Tuning a minibinder against a Siphonobacter cold shock protein

The binder covers a sheet of exposed phenylalanines on its target, a CspA family cold shock protein from Siphonobacter, along with neighbouring loops that carry lysine and arginine. All structures and binding effects here are computed estimates that experiments would have to confirm.

Target sequence: MEKLCRILLPLSLPDVQEFLFYLFFFFTMQTGTVKFFNETKGFGFILDDASGQDIFVHATGLSSATIRQDDRVSFETIEGKRGLNAVNVKKI

Starting binder, 88 residues: SDKIKKIVKLVIEKAAGSSGLYSEETIDKVIEEALEAIDDDEIDDEDEFIDILMIIMNALLEAAPENASNGDLREIGDEVYDLLEELI

Here is the predicted structure of the unmutated complex.
């Protein structure tokens, strides 16, 4: 008889609250389109799909590969001293 | 602080002026907004260059005409960066 399903119960047990937390996290991921990025100077801007605002990105906020104008990206924002910075920027 | 404000005004006048995208009235408004951002916040000595770059670029992009191309905006950003690198 298959008892293997019970092994998964502890992983799923914070029930409704944890599922709502995962859904909230998923809906906070942002997407946008790169307006420009100067690879030599290490900065650019992303047009955020949700807010319609331009979000500053520094080269240190790129995940692994550089980005260029018109790339579609996913990203997160952090509160910097002068406003939002895009971090963990990835091509999509 | 007075030095930084003079630099910010000069950089915006030169970069926005040479772009041809901004009216003189809009340039004055961008300068006013950037100077207010400097007064409201302390500039971090360690990240002074990036802080000033962001202040200027946020103000310029917010005021940019809707028909400005992304290439135009990149050229403005390159000029702002180069002017700041020279002056700071």
């Amino acid at each position: 008889m298959e008892k293997l399903c019970r092994i998964l119960l502890p992983l799923s047990l914070p029930d409704v609250q944890e599922f709502l937390f995962y859904l909230f996290f998923f809906f906070t991921m942002q997407t946008g389109t790169v307006k420009f990025f100067n690879e030599t100077k290490g900065f650019g801007f992303i047009l955020d799909d949700a807010s319609g605002q331009d979000i500053f990105v520094h080269a240190t906020g790129l995940s692994s590969a550089t980005i260029r104008q018109d790339d579609r990206v996913s990203f997160e924002t952090i509160e910097g001293k002068r406003g939002l910075n895009a971090v963990n920027v990835k091509k999509i | 602080s007075d030095k930084i404000k003079k630099i910010v005004k000069l950089v915006i006048e030169k970069a926005a002026g040479s772009s041809g995208l901004y009216s003189e009235e809009t340039i004055d408004k961008v300068i006013e907004e950037a100077l207010e951002a400097i007064d409201d916040d302390e500039i971090d000595d360690e990240d002074e260059f990036i802080d000033i770059l962001m202040i200027i670029m946020n103000a310029l992009l917010e005021a940019a005409p809707e028909n400005a191309s992304n290439g135009d905006l990149r050229e403005i950003g390159d000029e702002v960066y180069d002017l700041l690198e020279e002056l700071i």

Residues belong to the binder unless labelled as the target's. Helix 3 lies across target Phe43, Phe45 and Phe56 and reaches target Arg82, while helix 4 runs past target Lys35, Phe36, Asn38 and Lys41. Each variant is built on and compared with the baseline, the best design so far.

1. I43D/N70W. Loop residue Ile43 grazes target Arg82; Asn70, on helix 4, contacts target Gln69 and hydrogen-bonds to the backbone of target Lys35. With these mutations, binding is likely to be comparable, so the baseline stays. Asp43 has no stable partner, and Trp70 spreads over target Lys35, Phe36, Phe45 and Asp54. That packing may offset the lost hydrogen bond and Leu73's lost contact with target Phe36.

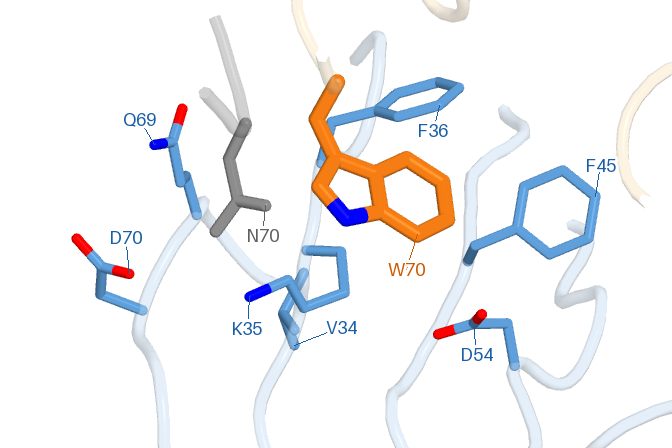
N70W near target Lys35, Phe36 and Phe45, with the old side chain gray, the new one orange and target residues blue. In every panel, a dashed line is a polar contact in that particular model; the discussion ignores those that don't recur across predictions.

2. M54E/N58T. On helix 3, Met54 rests against target Phe56 and Arg82, and Asn58 brushes target Phe45 and Arg82. So, versus the baseline, this variant is predicted to bind tighter, and it takes over. Glu54 still touches target Phe56 and hydrogen-bonds to the backbone of target Lys81 and Arg82, while Thr58 leans on that arginine. An acid plausibly suits this basic loop, though neither mutation is tested alone.

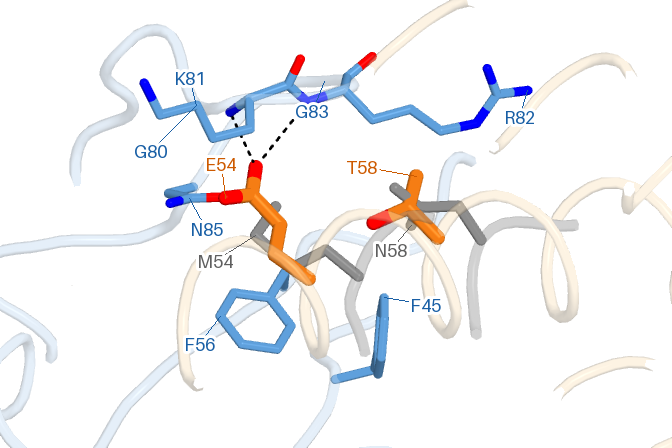
M54E/N58T beside target Phe56, Lys81 and Arg82.

3. I55D/T58E/Y81K. Ile55 contacts target Lys81, Thr58 meets target Arg82, and Tyr81 on helix 4 lies against target Lys41 and Phe43. The affinity prediction is a large decline, so the variant is dropped. No reliable bound arrangement emerges, leaving no contacts to read. Crowded acids on helix 3, or a lysine facing target Lys41, could be responsible.

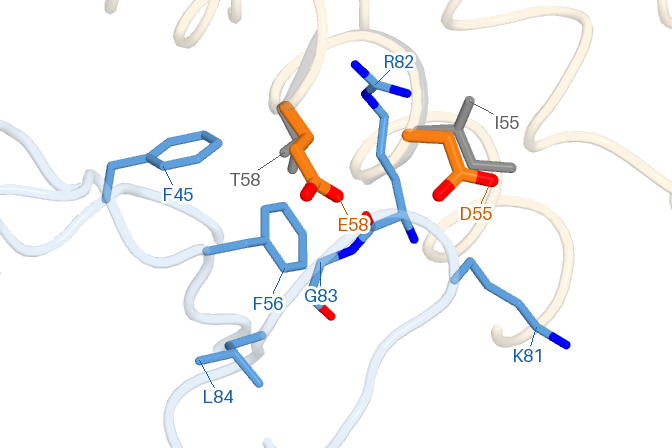
T58E and I55D laid onto the baseline's pose, near target Phe56, Lys81 and Arg82.

4. K9R/A59D/L61M. Lys9, on helix 1, has no lasting target contact; on helix 3, Ala59 touches target Arg82 and Leu61 touches target Phe45 and Asp54. If these mutations are made, binding is likely to be better, and this becomes the baseline. Asp59 forms a salt bridge with target Arg82, replacing those from Glu33 and Glu62. Met61 additionally reaches target Phe36, and Arg9 stays unengaged. Either the charge pairing or methionine's flexible fit between rings could explain the gain.

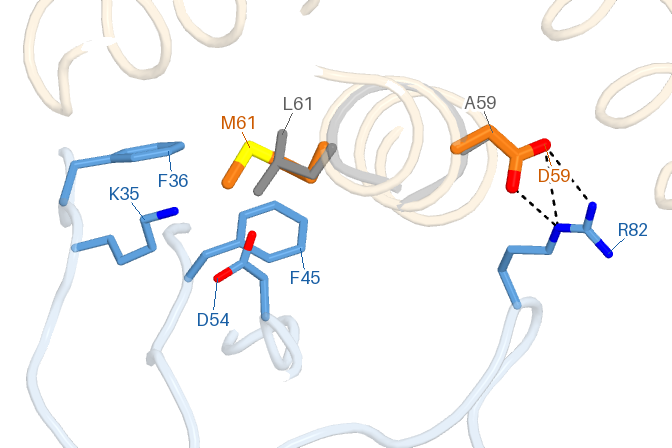
L61M and A59D with target Phe36, Phe45 and Arg82.

5. L53R/M61Y. Leu53, on helix 3, sits on target Phe43, and Met61 spans target Phe36, Phe45 and Asp54. Against the baseline, the variant is expected to bind far more weakly and is discarded. Its placement on the target is uncertain. Burying a charge or forcing a rigid ring into the aromatic patch might each disrupt the fit.

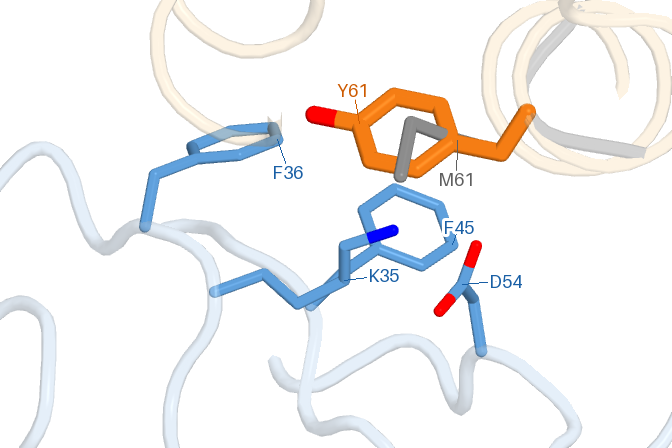
M61Y laid onto the baseline's pose, near target Phe36, Phe45 and Asp54.

6. I50A/E54G/D59Q. Ile50 touches target His58, Glu54 hydrogen-bonds to the target's basic loop and Asn85, and Asp59 pairs with target Arg82. Computed affinity falls sharply, and the baseline stands. Ala50 and Gly54 only skim the target, Gln59 disengages, and Thr58 loses target Arg82. Helix 3 probably gives up too much contact at once, and glycine may also destabilize it.

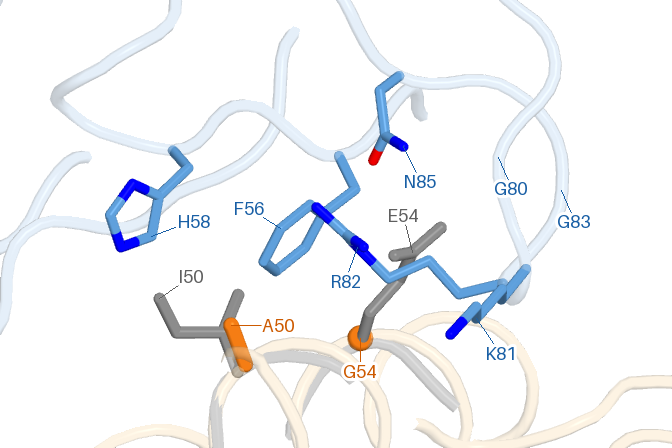
E54G and I50A near target Phe56, His58 and Arg82.

7. E42W/D59Y/N70F. Loop residue Glu42 grazes target Lys81, Asp59 pairs with target Arg82, and Asn70 bonds to the backbone of target Lys35. With these mutations, binding is likely to be poorer, so none is kept. Trp42 contacts target Lys81 and Arg82, Tyr59 hydrogen-bonds to that arginine, and Phe70 meets target Lys35 and Gln69. The added aromatic packing apparently fails to repay the combined loss of polar interactions.

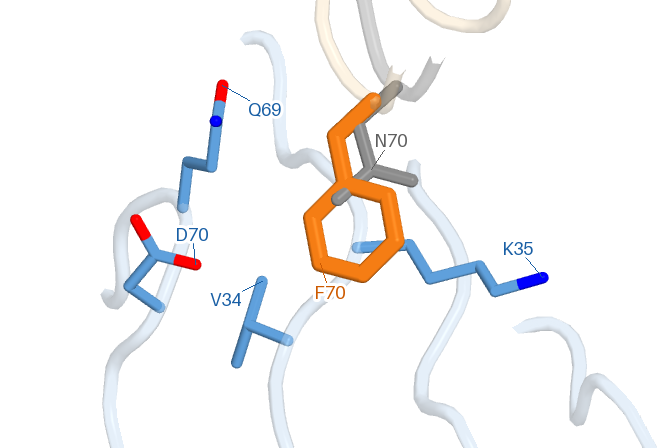
N70F beside target Lys35 and Gln69.

8. E54N/D78L. Glu54 holds the backbone of target Lys81 and Arg82, while Asp78, on helix 4, hydrogen-bonds to target Asn38 and Lys41. So, versus the baseline, predicted binding is much weaker, and the variant is set aside. Asn54 keeps target Phe56 and Asn85 but releases the loop backbone, and Leu78 touches its neighbours without hydrogen bonding. Removing an acid near a target lysine could hurt at either site.

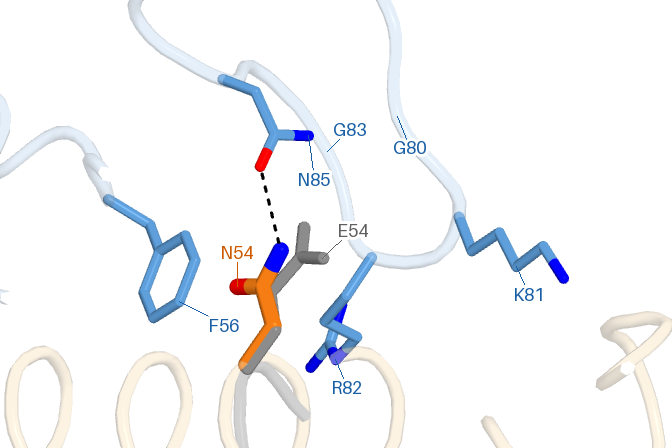
E54N among target Phe56, Lys81, Arg82 and Asn85.

9. L73V/Y81H/D82S. Along helix 4, Leu73 contacts target Phe36, Tyr81 covers target Lys41 and Phe43, and Asp82 forms a salt bridge with that lysine. The affinity estimate drops steeply, leaving the baseline in place. The same partners remain, but Ser82 offers only a hydrogen bond. Lost charge and smaller packing surfaces may add up, although the contacts hardly explain so large an effect.

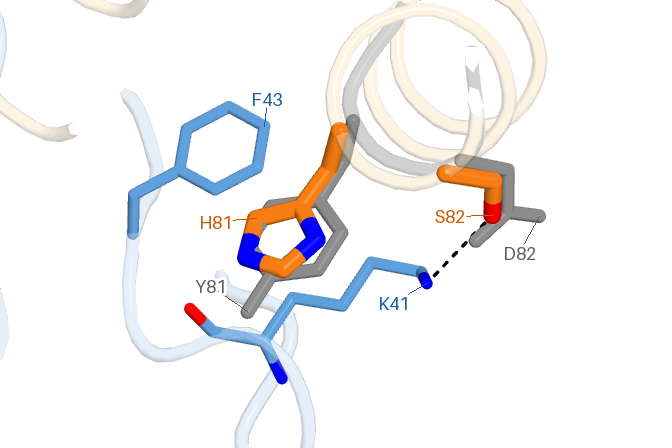
Y81H/D82S with target Lys41 and Phe43.

10. L35A/S69T. Neither Leu35, on helix 2, nor loop residue Ser69 engages the target consistently. If both are mutated, binding is likely to be similar, and the baseline is retained. The replacements also lack target partners, which probably explains the result. New contacts elsewhere, including a salt bridge from Asp39 to target Lys81, bring no evident benefit.

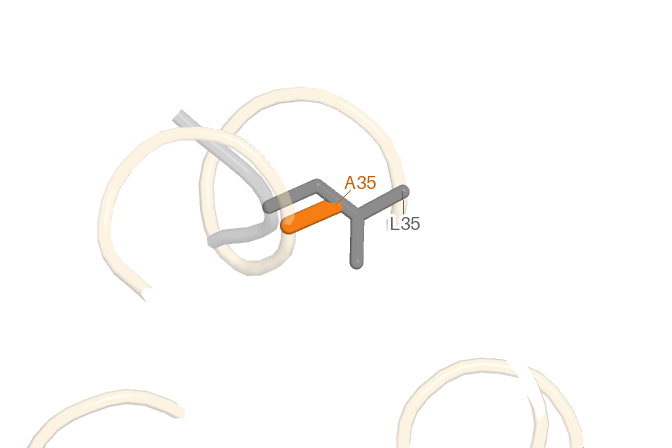
L35A, with no target residue near enough to draw.

11. D51Y/M61F/D82E. Asp51, on helix 3, touches target Lys81, Met61 lies on target Phe36 and Phe45, and Asp82 pairs with target Lys41. Relative to the baseline, modelled binding is far weaker, and the variant is dropped. There is no dependable model of its interface. A ring at position 61 is again a suspect, but the other mutations cannot be excluded.

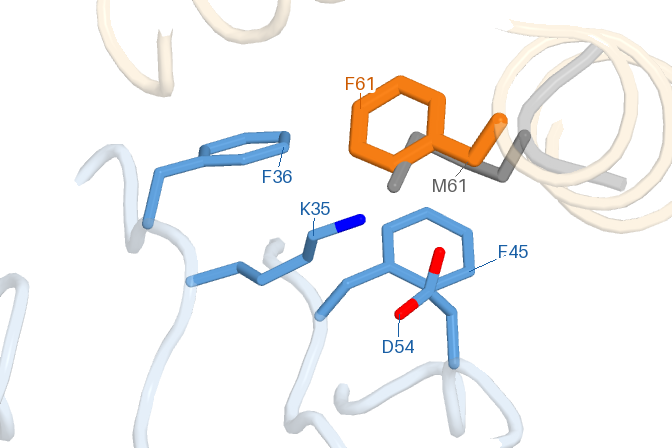
M61F near target Phe36, Phe45 and Asp54.

12. L53A/R74S/D82N. Leu53 covers target Phe43, Arg74 on helix 4 lies along target Phe36 and Asn38, and Asp82 pairs with target Lys41. Predicted affinity shows a large decline, so the baseline holds. Ala53 loses contact, Ser74 keeps only target Phe36, and Asn82 trades the salt bridge for a hydrogen bond. Thinner aromatic coverage and lost charge plausibly both contribute.

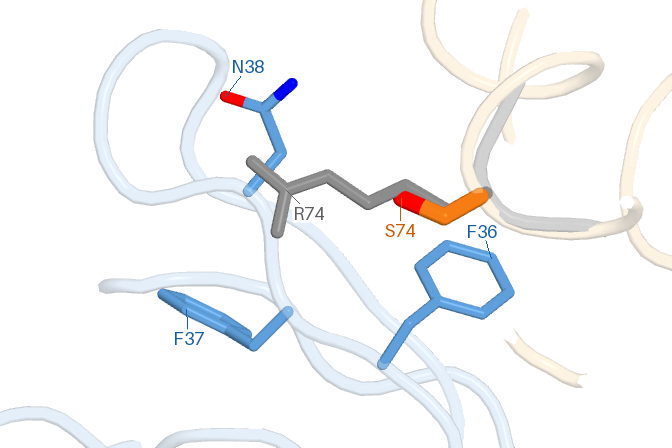
R74S beside target Phe36, Phe37 and Asn38.

13. K29E/I88L. Lys29, on helix 2, and the terminal Ile88 make no persistent target contact. With these mutations, binding is likely to be comparable, and neither is carried forward. The new side chains stay unengaged too, so even a charge reversal seems to matter little here.

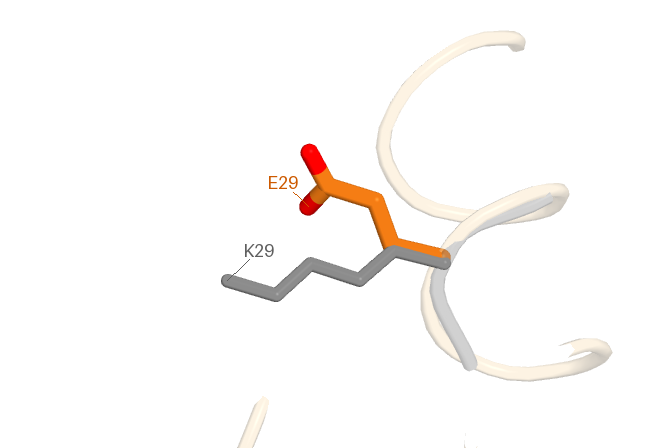
K29E, with no target residue within drawing range.

14. L53V/E54D. Leu53 contacts target Phe43, while Glu54 engages target Phe56, Asn85 and the basic loop. So, variant versus baseline: they are predicted to bind about equally, and the baseline stays. Val53 still reaches target Phe43; Asp54 keeps target Phe56 and Asn85 but loses the backbone bonds, and Ile50 gains target Phe56. Those bonds thus look dispensable here. Asp54 has the same partners as Asn54 in variant 8, suggesting that lost charge or D78L drove that decline.

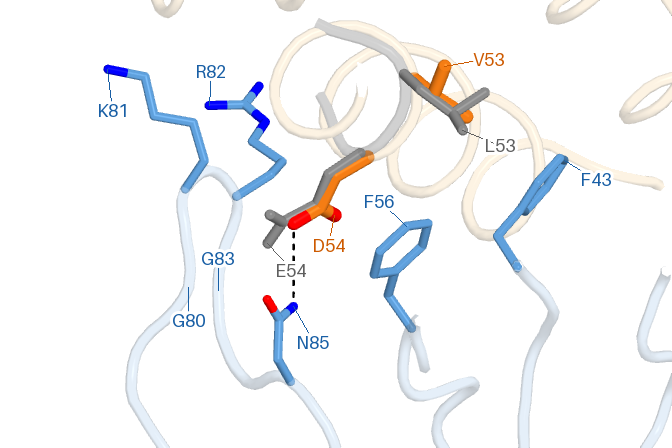
E54D and L53V with target Phe43, Phe56 and Asn85.

15. M61F/N70L/R74T. Met61 touches target Phe36, Phe45 and Asp54, Asn70 bonds to target Lys35, and Arg74 contacts target Phe36 and Asn38. Computed affinity is far below the baseline's, so the variant is discarded. Phe61 loses target Asp54, Leu70 packs without the hydrogen bond, Thr74 loses target Asn38, and Leu73 leaves target Phe36. Every variant with a ring at 61 has fared badly, hinting at poor fit, though always alongside other mutations.

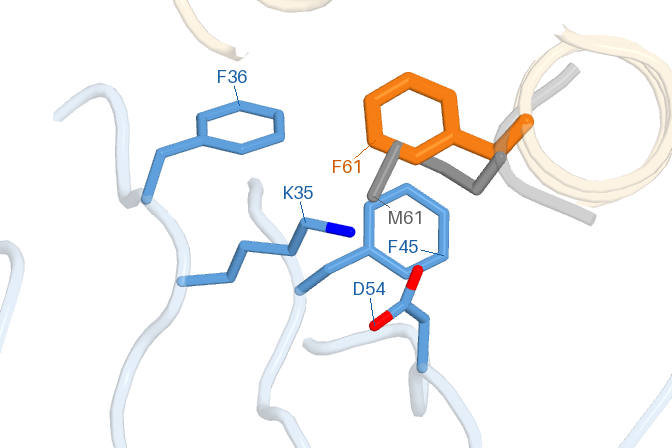
M61F with target Lys35, Phe36, Phe45 and Asp54.

16. D47E/D59T/R74E. Asp47, on helix 3, has no regular partner, Asp59 pairs with target Arg82, and Arg74 contacts target Phe36 and Asn38. If these mutations are made, binding is likely to be about the same, and the baseline remains. Glu47 stays free, Thr59 hydrogen-bonds to target Arg82, and Glu74 retains target Phe36. Glu33 and Glu62 regain salt bridges to target Arg82, probably covering for Asp59.

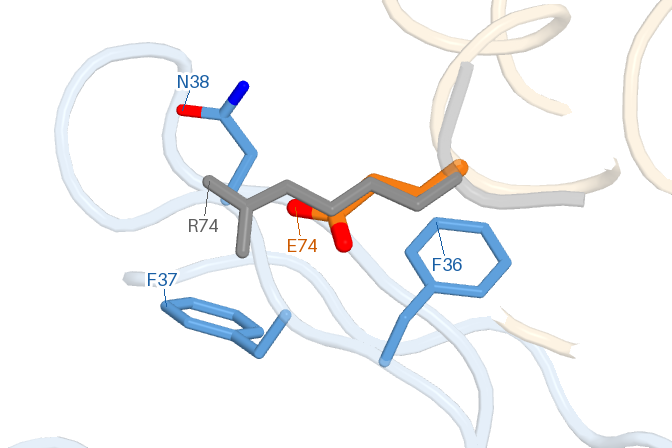
R74E near target Phe36, Phe37 and Asn38.

17. N70W/D78L. Asn70 hydrogen-bonds to target Lys35, and Asp78 to target Asn38 and Lys41. Against the baseline, this variant is predicted to bind much more weakly and is not kept. Trp70 lies on target Thr33, Val34, Lys35 and Gln69, and Leu78 again makes no hydrogen bonds. Since N70W is tolerated in variant 1, albeit in another background, and D78L also features in variant 8, losing Asp78 is the likelier cause.

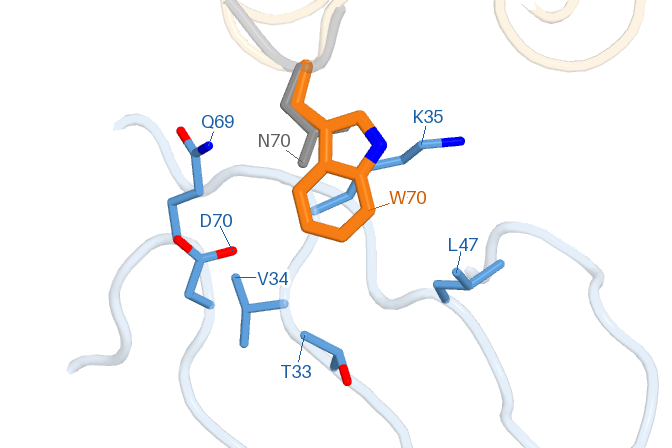
N70W beside target Thr33, Val34, Lys35 and Gln69.

The best design overall is variant 4, which carries K9R/M54E/N58T/A59D/L61M. It is predicted to bind better than the start, with a confidently modelled interface.

Final sequence: SDKIKKIVRLVIEKAAGSSGLYSEETIDKVIEEALEAIDDDEIDDEDEFIDILEIIMTDLMEAAPENASNGDLREIGDEVYDLLEELI

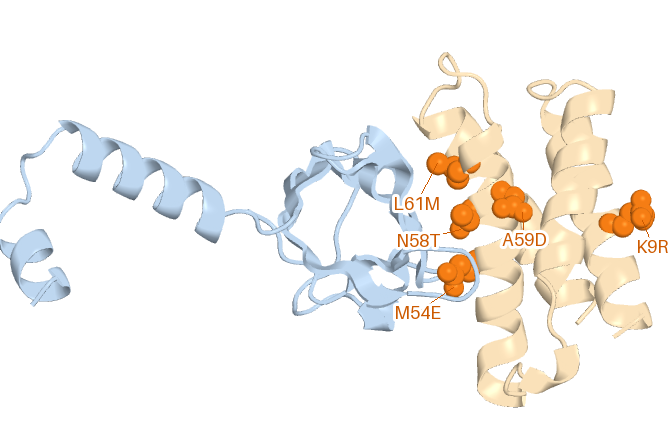
The final complex, with the target pale blue, the binder pale orange and side chains that differ from the start as orange spheres.

For this target, the predictions favor a nonpolar centre with acidic edges, although grouped mutations make each assignment an inference. Leu53, Met57, Met61, Leu73 and Tyr81 cover the target's phenylalanines. Position 53 appears to want an aliphatic side chain such as leucine or valine, and position 61 a flexible, nonaromatic one.

Near target Lys81 and Arg82, the favored set is Glu54, Thr58 and Asp59. Aspartate is tolerated at 54, as is threonine at 59 when other acids reach the arginine. At the other edge, the predictions favor keeping Asp78 and Asp82 against target Asn38 and Lys41, while positions 70 and 74 allow some variation. They argue against rings at 61, arginine or alanine at 53, and stripping the acids from 54, 78 or 82.